# Changing a minibinder against an HTH marR-type domain-containing protein

The target is an HTH marR-type domain-containing protein.

Target sequence: MQAYAAEALRLSQVFADRHGLHSTDLAALLAVMQADRSGEPLTPGLLGRQLGLSSGATTAVVDRLERADHVRRSRDARDRRRVTLHHGAAAEQVGSAFFGPLGERMDEMLGGYDAAELAAARRFLGDATEMVRAYRESVSP

Starting binder sequence: MSFNEIARKMAEEAKPVDSEEELYEIARKYAKKAAKRYGLDEELTEELTREAFYLLKRLKETGNEDAFLGGMGKLQFKIFLEN

The two are predicted to dock like this:
Amino acid sequence: MQAYAAEALRLSQVFADRHGLHSTDLAALLAVMQADRSGEPLTPGLLGRQLGLSSGATTAVVDRLERADHVRRSRDARDRRRVTLHHGAAAEQVGSAFFGPLGERMDEMLGGYDAAELAAARRFLGDATEMVRAYRESVSP
Amino acid sequence: MSFNEIARKMAEEAKPVDSEEELYEIARKYAKKAAKRYGLDEELTEELTREAFYLLKRLKETGNEDAFLGGMGKLQFKIFLEN
Repeated sequence: MQAYAAEALRLSQVFADRHGLHSTDLAALLAVMQADRSGEPLTPGLLGRQLGLSSGATTAVVDRLERADHVRRSRDARDRRRVTLHHGAAAEQVGSAFFGPLGERMDEMLGGYDAAELAAARRFLGDATEMVRAYRESVSP
Repeated sequence: MSFNEIARKMAEEAKPVDSEEELYEIARKYAKKAAKRYGLDEELTEELTREAFYLLKRLKETGNEDAFLGGMGKLQFKIFLEN
């Protein structure tokens, strides 16, 4: 898992560089797109917490992405102080360039496993992730 | 059938369909196929259905097949490596 996390980080950095983005900007963009697609769009506060950024750093990231038409701010009709983040027109091209080829390689990898093996692997990864999260919280100030 | 074959067949089957109800049923049908192939539980299958349905609606609105396949690739990554 540690080796996978390191490679995933390196991949994100290479891909961000190819698109003229900071690696943090790419991570933010992908988080915004995911939340927008799920119907539960992020606020800037939630985005910052998800990425481990200060409020100032989060604002800078969102400002850069909005200027590039990757992200759009929207205000809630009932609560104008509530801002939600949505992906812009340019974001779909970045997302497809990143995940299209990745999905093809995943198909090749997944083809080596049956359904029972994949279910067990997902359960193991979920359990390991929760164990680490719980330990991190237990040692946090 | 691989996840990308599922995605491509889903898009093909959606081409003549105009109603959101029929698009949802297409998404559900193929999410169940993925669930069987990849051992997804009911919660993940429902999540896959909802997200695939959103991507199909976007495909019908824009005609952008590359964005659809990219979105399905992200969903694949989420289901197997991030979730």

Every structure and effect on binding described here is a computed prediction, plausible but never measured.

## Design 1: Ser2→Lys

The binder's Ser2, in its opening loop, hydrogen-bonds to and rests against target Asp107. Claim: Ser2→Lys gives a better predicted binder than the starting design. Agree or disagree?

Result: Disagree; it is predicted to bind worse and is dropped. Lysine still touches Asp107 but loses the hydrogen bond, and binder Lys74 loses its bond to target Gln34. Despite the opposite charges, the long side chain probably suits this spot less than a short hydroxyl does.

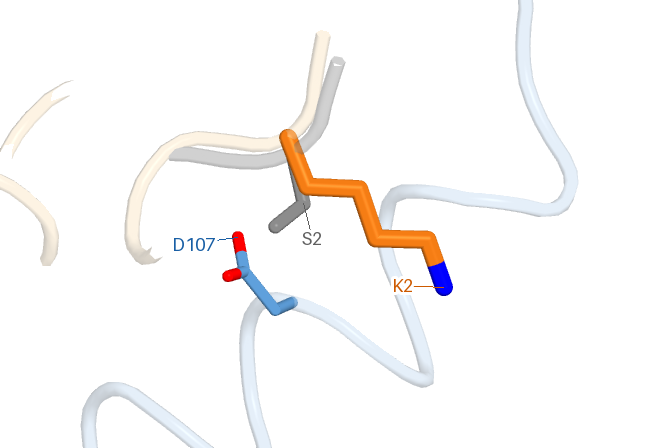
Ser2→Lys beside target Asp107, with the old side chain gray, the new one orange and target residues blue. Here and below, any dashes link polar atoms that lie close in one sampled model; the text follows the consensus of the predictions, so the two can differ.

## Design 2: Phe3→Arg

The binder's Phe3, in helix 1, hydrogen-bonds to target Asp107 through its backbone. Is Phe3→Arg favourable or unfavourable for predicted binding?

Result: Strongly unfavourable, and it is discarded. No reliable bound arrangement emerges. Arginine could make the same backbone bond, so the contacts do not explain this; the ring may support the binder's own fold.

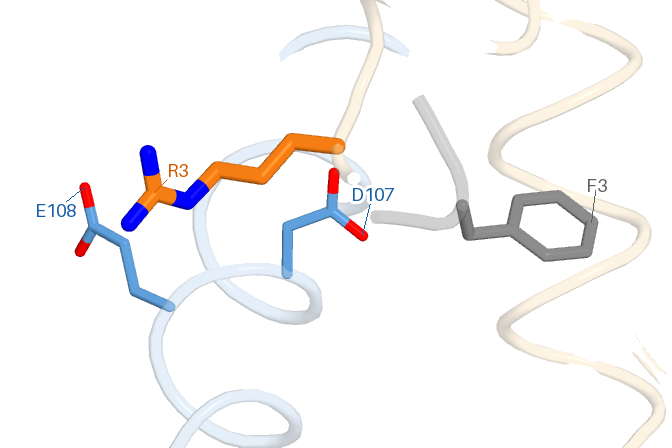
Phe3→Arg, overlaid on the earlier design's pose, near target Asp107 and Glu108.

## Design 3: Arg37→Lys/Gly73→Asp

The binder's Arg37, in helix 2, hydrogen-bonds to the backbone of target Leu110 and Tyr113. Its Gly73, in helix 4, just grazes target Phe99 and Gly103. Would ordering Arg37→Lys/Gly73→Asp give you a better predicted binder?

Result: No, a far worse one in the prediction, so the starting design stays. The model cannot place it with confidence. Lysine may be unable to bridge backbone oxygens as arginine does, or aspartate may bury a charge against Phe99; the effects cannot be separated.

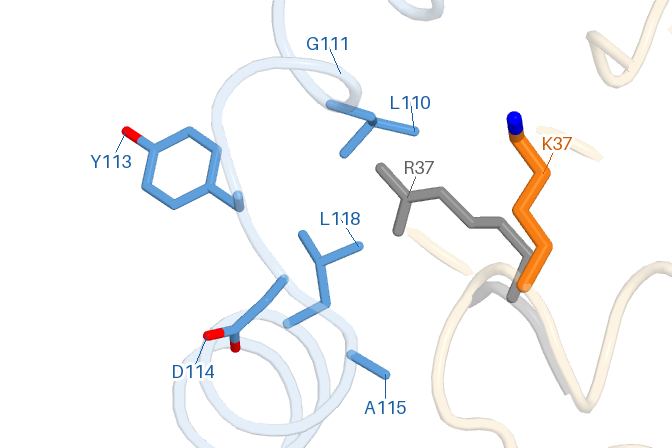
Arg37→Lys near target Leu110, Tyr113 and neighbouring residues.

## Design 4: Ser2→Asn/Leu44→Tyr

The binder's Ser2 hydrogen-bonds to target Asp107, and its Leu44, in helix 3, lies against target Arg122. With Ser2→Asn/Leu44→Tyr, would the binder be expected to hold the target more firmly?

Result: No, less firmly in the model, and neither change is kept. Tyrosine still meets Arg122, and some packing appears elsewhere, but asparagine touches Asp107 without a hydrogen bond. That echoes Ser2→Lys, although the tyrosine could also be responsible.

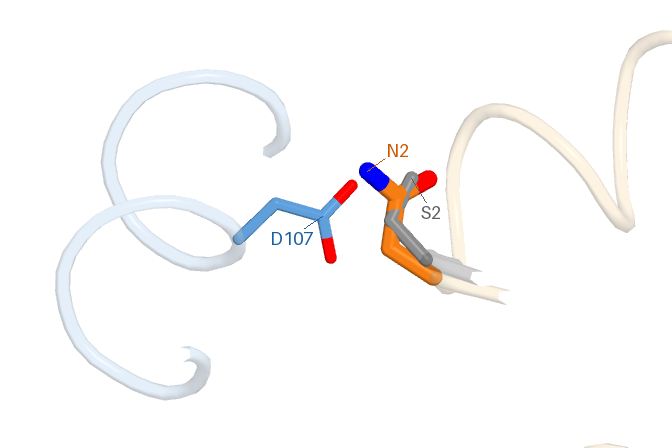
Ser2→Asn beside target Asp107.

## Design 5: Gly73→Ala

The binder's Gly73 makes only glancing contact with target Phe99 and Gly103. Claim: Gly73→Ala improves predicted binding over the starting design. Agree or disagree?

Result: Agree; it is predicted to bind better and becomes the best design so far. Alanine sits against Phe99. Its methyl group likely fills a small nonpolar gap, and alanine also favours a helix more than glycine does.

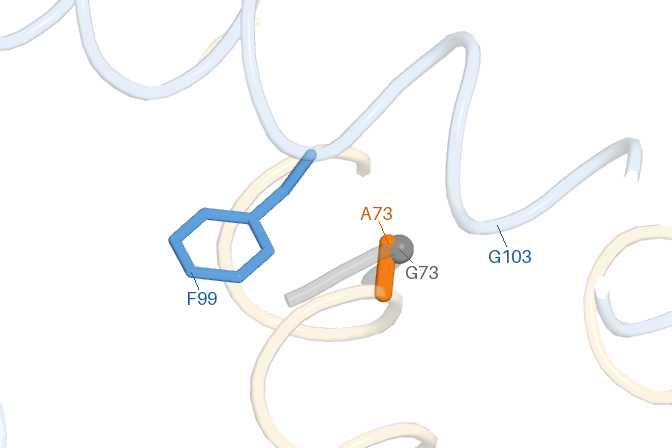
Gly73→Ala with target Phe99 and Gly103.

## Design 6: Lys74→Gln

The binder's Lys74, in helix 4, hydrogen-bonds to target Gln34 and leans on Phe99. Is Lys74→Gln favourable or unfavourable for predicted binding?

Result: Favourable, and it joins Ala73 in the best design so far. Glutamine keeps the Phe99 contact and hydrogen-bonds to target Arg37 and the backbone of Leu30. A neutral amide, able to donate and accept hydrogen bonds, probably fits better than a positive charge near that arginine.

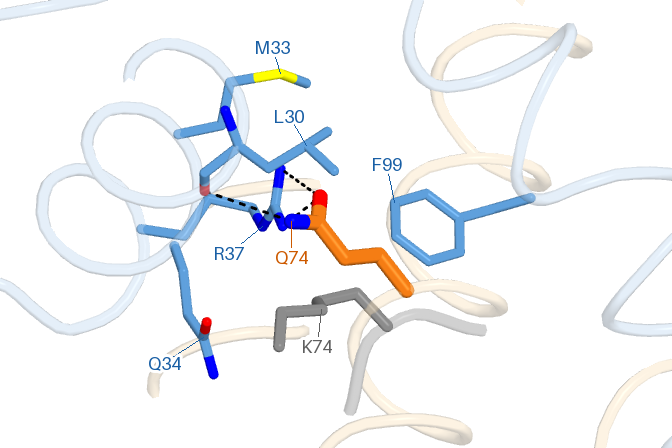
Lys74→Gln among target Leu30, Met33, Gln34, Arg37 and Phe99.

## Design 7: Gly71→Gln

The binder's Gly71, in helix 4, only brushes target Arg37. Would ordering Gly71→Gln give you a better predicted binder than the best design so far?

Result: No, an equivalent one in the prediction, so Gly71 stays. Glutamine touches target Met33 and hydrogen-bonds to Arg37 and His87, while binder Gln76 slips off target Leu110. The new bonds may merely repay the cost of taking polar groups out of water.

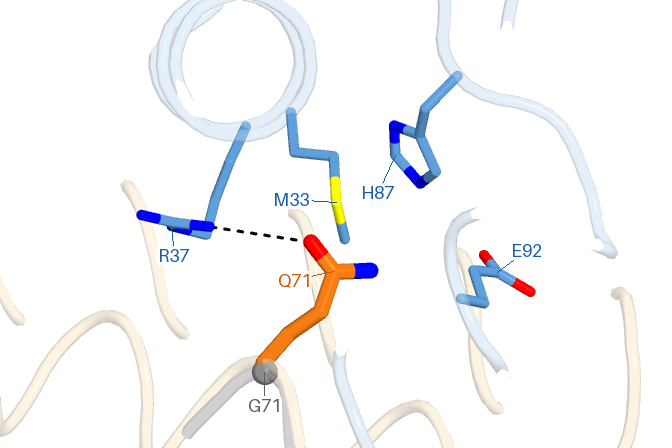
Gly71→Gln with target Met33, Arg37, His87 and Glu92.

## Design 8: Tyr38→Asp/Ala67→His

The binder's Tyr38, in helix 2, covers target Leu110 and Leu118, and its Ala67, in helix 4, touches target Glu92. Would Tyr38→Asp/Ala67→His tighten the binder's modelled grip?

Result: No, the predicted grip is much weaker, and the pair is discarded. Histidine still touches Glu92. Aspartate keeps Leu118 and gains a backbone bond to target Arg122 but leaves Leu110, and binder Asn4 and Arg37 lose bonds to the target's backbone. A charge replacing a ring on a nonpolar patch is a plausible cause, though neither change is tested alone.

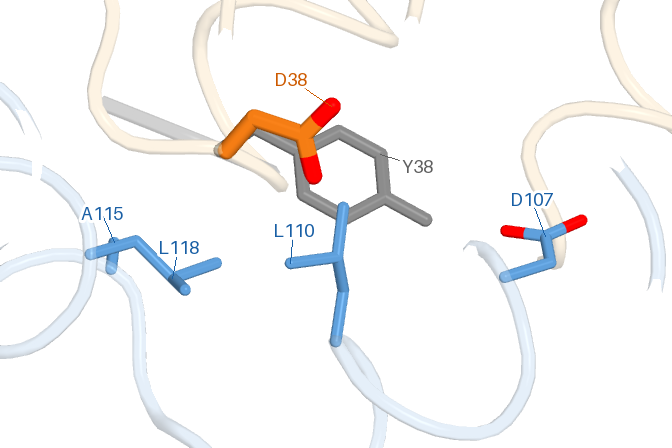
Tyr38→Asp near target Asp107, Leu110, Ala115 and Leu118.

## Design 9: Ser2→Thr/Lys78→Glu

The binder's Ser2 hydrogen-bonds to target Asp107, and its Lys78, in helix 4, rests on target Gln34. Claim: Ser2→Thr/Lys78→Glu is a better predicted binder than the best design so far. Agree or disagree?

Result: Agree; predicted binding improves, and both changes are carried forward. Threonine preserves the bond to Asp107. Glutamate stays on Gln34 and forms a salt bridge with target Arg37, as binder Glu51 now does too. Retaining a hydroxyl while complementing the arginine's charge plausibly helps, but neither change can take sole credit.

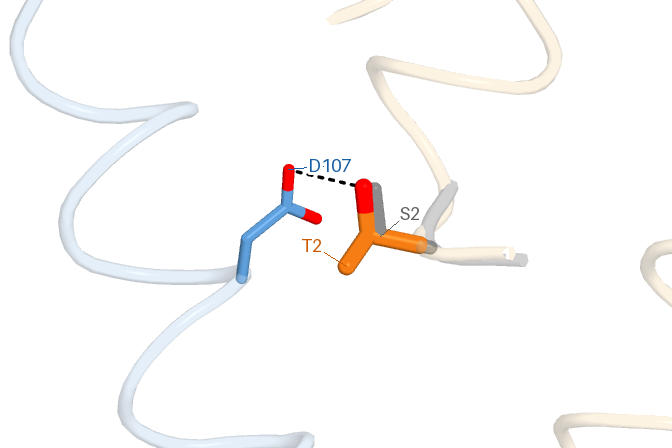
Ser2→Thr beside target Asp107.

## Design 10: Arg37→Ile/Glu51→Trp

The binder's Arg37 bonds to the backbone of target Leu110 and Tyr113. Its Glu51, in helix 3, touches target Ser38 and forms a salt bridge with the target's own Arg37. Is Arg37→Ile/Glu51→Trp favourable or unfavourable for predicted binding?

Result: Unfavourable, and it is set aside. Isoleucine loses the backbone bonds and hardly reaches target Ala115. Tryptophan lies against target Gln34 and Arg37, but the salt bridges from binder positions 51 and 78 vanish. Lost polar pairing at either site could explain the decline.

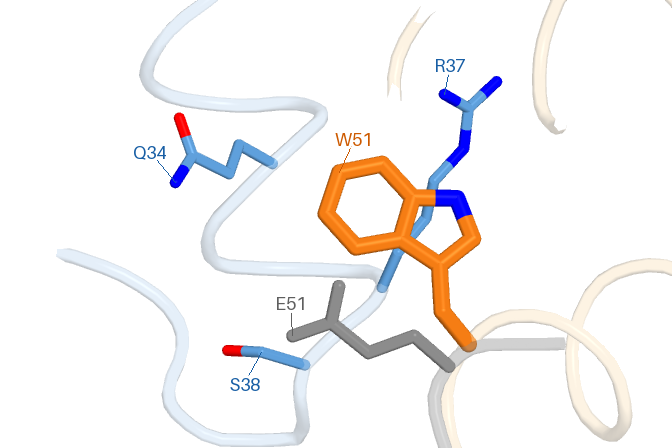
Glu51→Trp with target Gln34, Arg37 and Ser38.

## Design 11: Leu55→Phe

The binder's Leu55, in helix 3, presses against target Arg37. Would ordering Leu55→Phe give you a better predicted binder?

Result: No, a far worse one in the prediction, so leucine stays. No trustworthy complex is found. The larger, rigid ring may crowd the closely surrounded target Arg37.

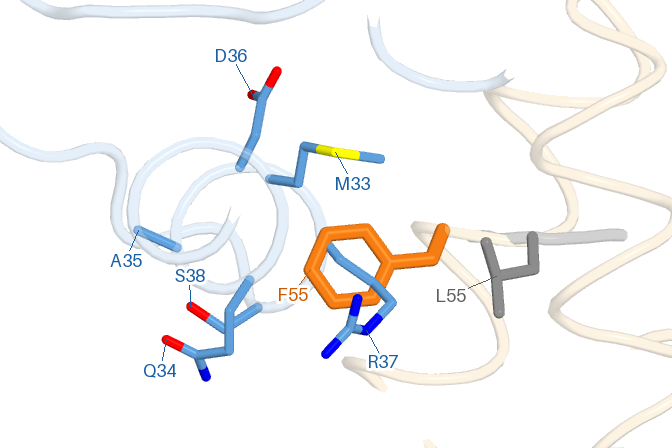
Leu55→Phe, overlaid on the earlier design's pose, beside target Met33 through Ser38.

## Design 12: Gln74→Leu

In the best design so far, binder Gln74 hydrogen-bonds to the backbone of target Leu30 and touches Phe99. With Gln74→Leu, would the binder be expected to hold on more firmly?

Result: No, less firmly in the model, and glutamine is retained. Leucine keeps the Phe99 contact but cannot make the hydrogen bond, and binder Tyr54 loses touch with target His87. Lysine, glutamine and leucine all reach Phe99, so the bond to Leu30 likely sets glutamine apart.

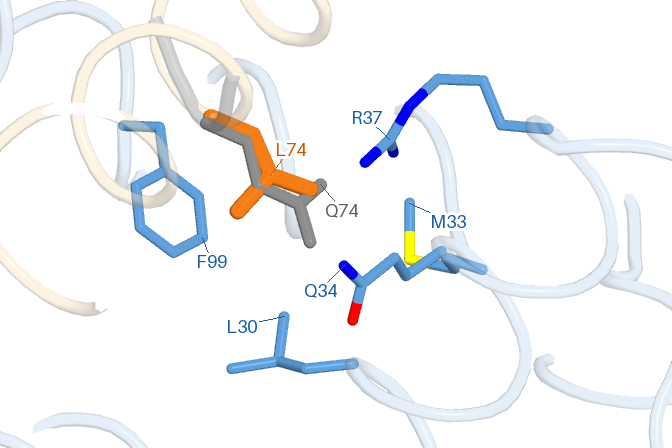
Gln74→Leu among target Leu30, Met33, Gln34, Arg37 and Phe99.

## Design 13: Leu44→Val

The binder's Leu44 lies against target Arg122. Claim: Leu44→Val is a better predicted binder than the best design so far. Agree or disagree?

Result: Disagree; predicted binding is about equal, and leucine stays. The shorter valine scarcely reaches Arg122, while binder Phe80 gains contact with it. Either Phe80 compensates or close packing from position 44 matters little.

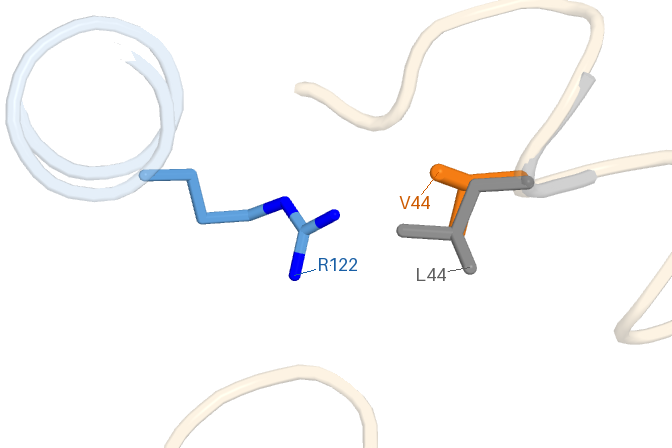
Leu44→Val beside target Arg122.

## Design 14: Tyr54→His

The binder's Tyr54, in helix 3, spans target Asp36, Arg37 and His87. Is Tyr54→His favourable or unfavourable for predicted binding?

Result: Very unfavourable, and it is dropped. The model finds no convincing way to dock the variant. Histidine's smaller, more polar ring probably cannot cover the same surface.

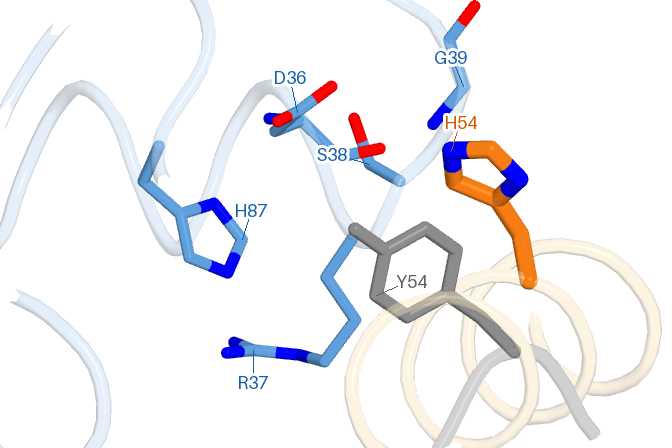
Tyr54→His, overlaid on the earlier design's pose, near target Asp36, Arg37 and His87.

## Design 15: Leu44→Ala

The binder's Leu44 again starts in contact with target Arg122. Would ordering Leu44→Ala give you a better predicted binder?

Result: No, predicted binding is much worse, with no dependable placement, so leucine remains. Valine is tolerated while hardly touching Arg122, so losing that contact is an insufficient explanation. Alanine may leave too little nonpolar bulk to support the binder's helices.

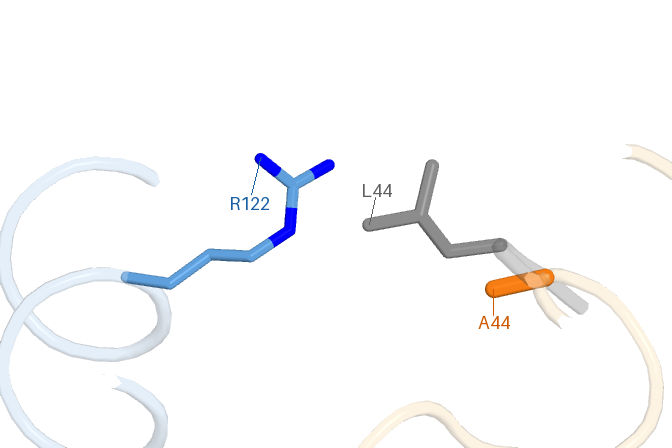
Leu44→Ala, overlaid on the earlier design's pose, beside target Arg122.

## Design 16: Gly70→Met

The binder's Gly70, in helix 4, skims target Ser96 and Phe99. Would Gly70→Met make the binder hold on more firmly in the model?

Result: No, its predicted hold is weaker, and glycine stays. Methionine reaches target Met33, Glu92, Gly95 and Ser96, but binder Arg58 loses its salt bridge to Glu92, and Tyr54 leaves target His87. The added bulk seems to displace useful neighbouring contacts.

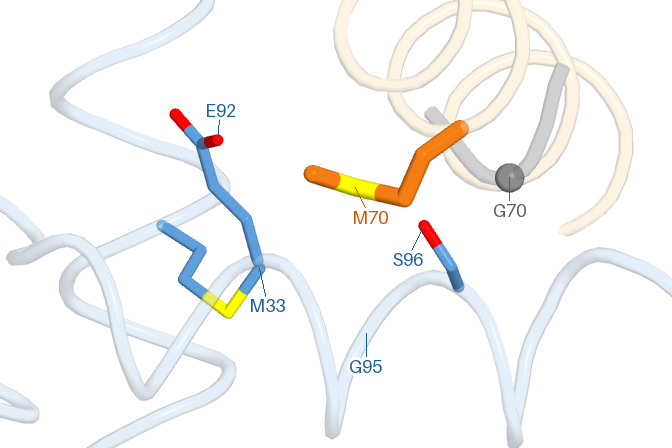
Gly70→Met with target Met33, Glu92, Gly95 and Ser96.

## Design 17: Ala73→Ser/Gln76→Arg

The binder's Ala73 sits against target Phe99. Its Gln76, also in helix 4, touches target Met106 and Leu110 and hydrogen-bonds to Asp107. Claim: Ala73→Ser/Gln76→Arg improves predicted binding. Agree or disagree?

Result: Disagree; it is predicted to bind far worse and is discarded. Serine bonds to the backbone of Phe99. Arginine forms a salt bridge with Asp107 and bonds to the backbone of Gly103, but leaves Leu110. Meanwhile, binder Thr2 and Asn4 lose their bonds to Asp107 and Gly103, respectively. Arginine may be competing for those partners, although serine's share is unknown.

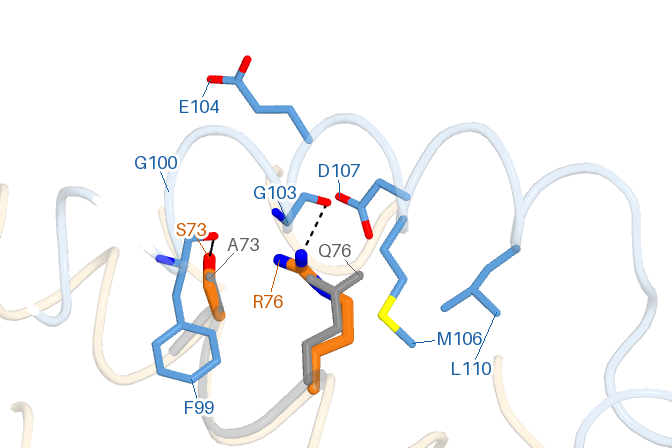
Ala73→Ser/Gln76→Arg with target Phe99, Gly103, Met106, Asp107 and Leu110.

## What this target wants from a binder

The best overall is Design 9, carrying Ser2→Thr/Gly73→Ala/Lys74→Gln/Lys78→Glu. It is predicted to bind far better than the starting design, with a confidently modelled interface.

Final binder sequence: MTFNEIARKMAEEAKPVDSEEELYEIARKYAKKAAKRYGLDEELTEELTREAFYLLKRLKETGNEDAFLGGMAQLQFEIFLEN

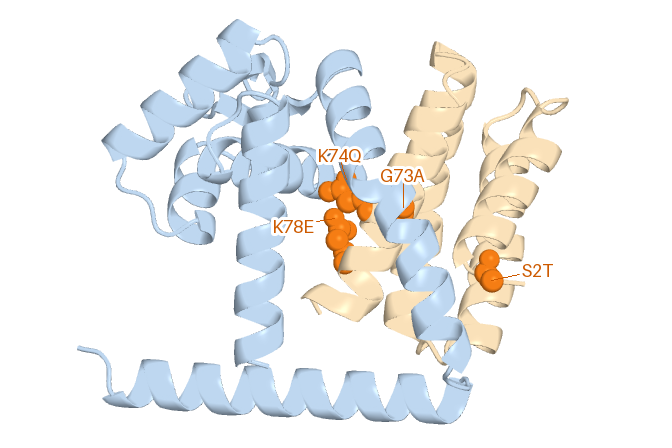
The final complex, with the target pale blue, the binder pale orange and side chains that differ from the start as orange spheres.

Around target Asp107, the predictions favor a small hydroxyl side chain at binder position 2, alongside hydrogen bonds from Asn4, Gln76 and the backbone of Phe3. The target's nonpolar stretch from Phe99 to Leu118 is covered by binder Ala73, Phe77, Phe80, Leu81 and Tyr38, while binder Arg37 bonds to its backbone.

Around the target's Arg37, they favor glutamates at binder positions 51 and 78, tyrosine at 54 and leucine at 55, with glutamine at 74 reaching the backbone of target Leu30. Binder Arg8 and Arg58 pair with target Glu104 and Glu92, though neither is varied. Position 44 appears to need a nonpolar side chain larger than alanine.

The predictions argue against replacing Phe3 with arginine, shrinking Tyr54, or adding bulk at binder positions 55 and 70. Less certainly, because the changes come in pairs, they discourage charges at 38, 73 and 76 and replacing binder Arg37. New contacts alone do not ensure better predicted binding, especially when they displace existing ones.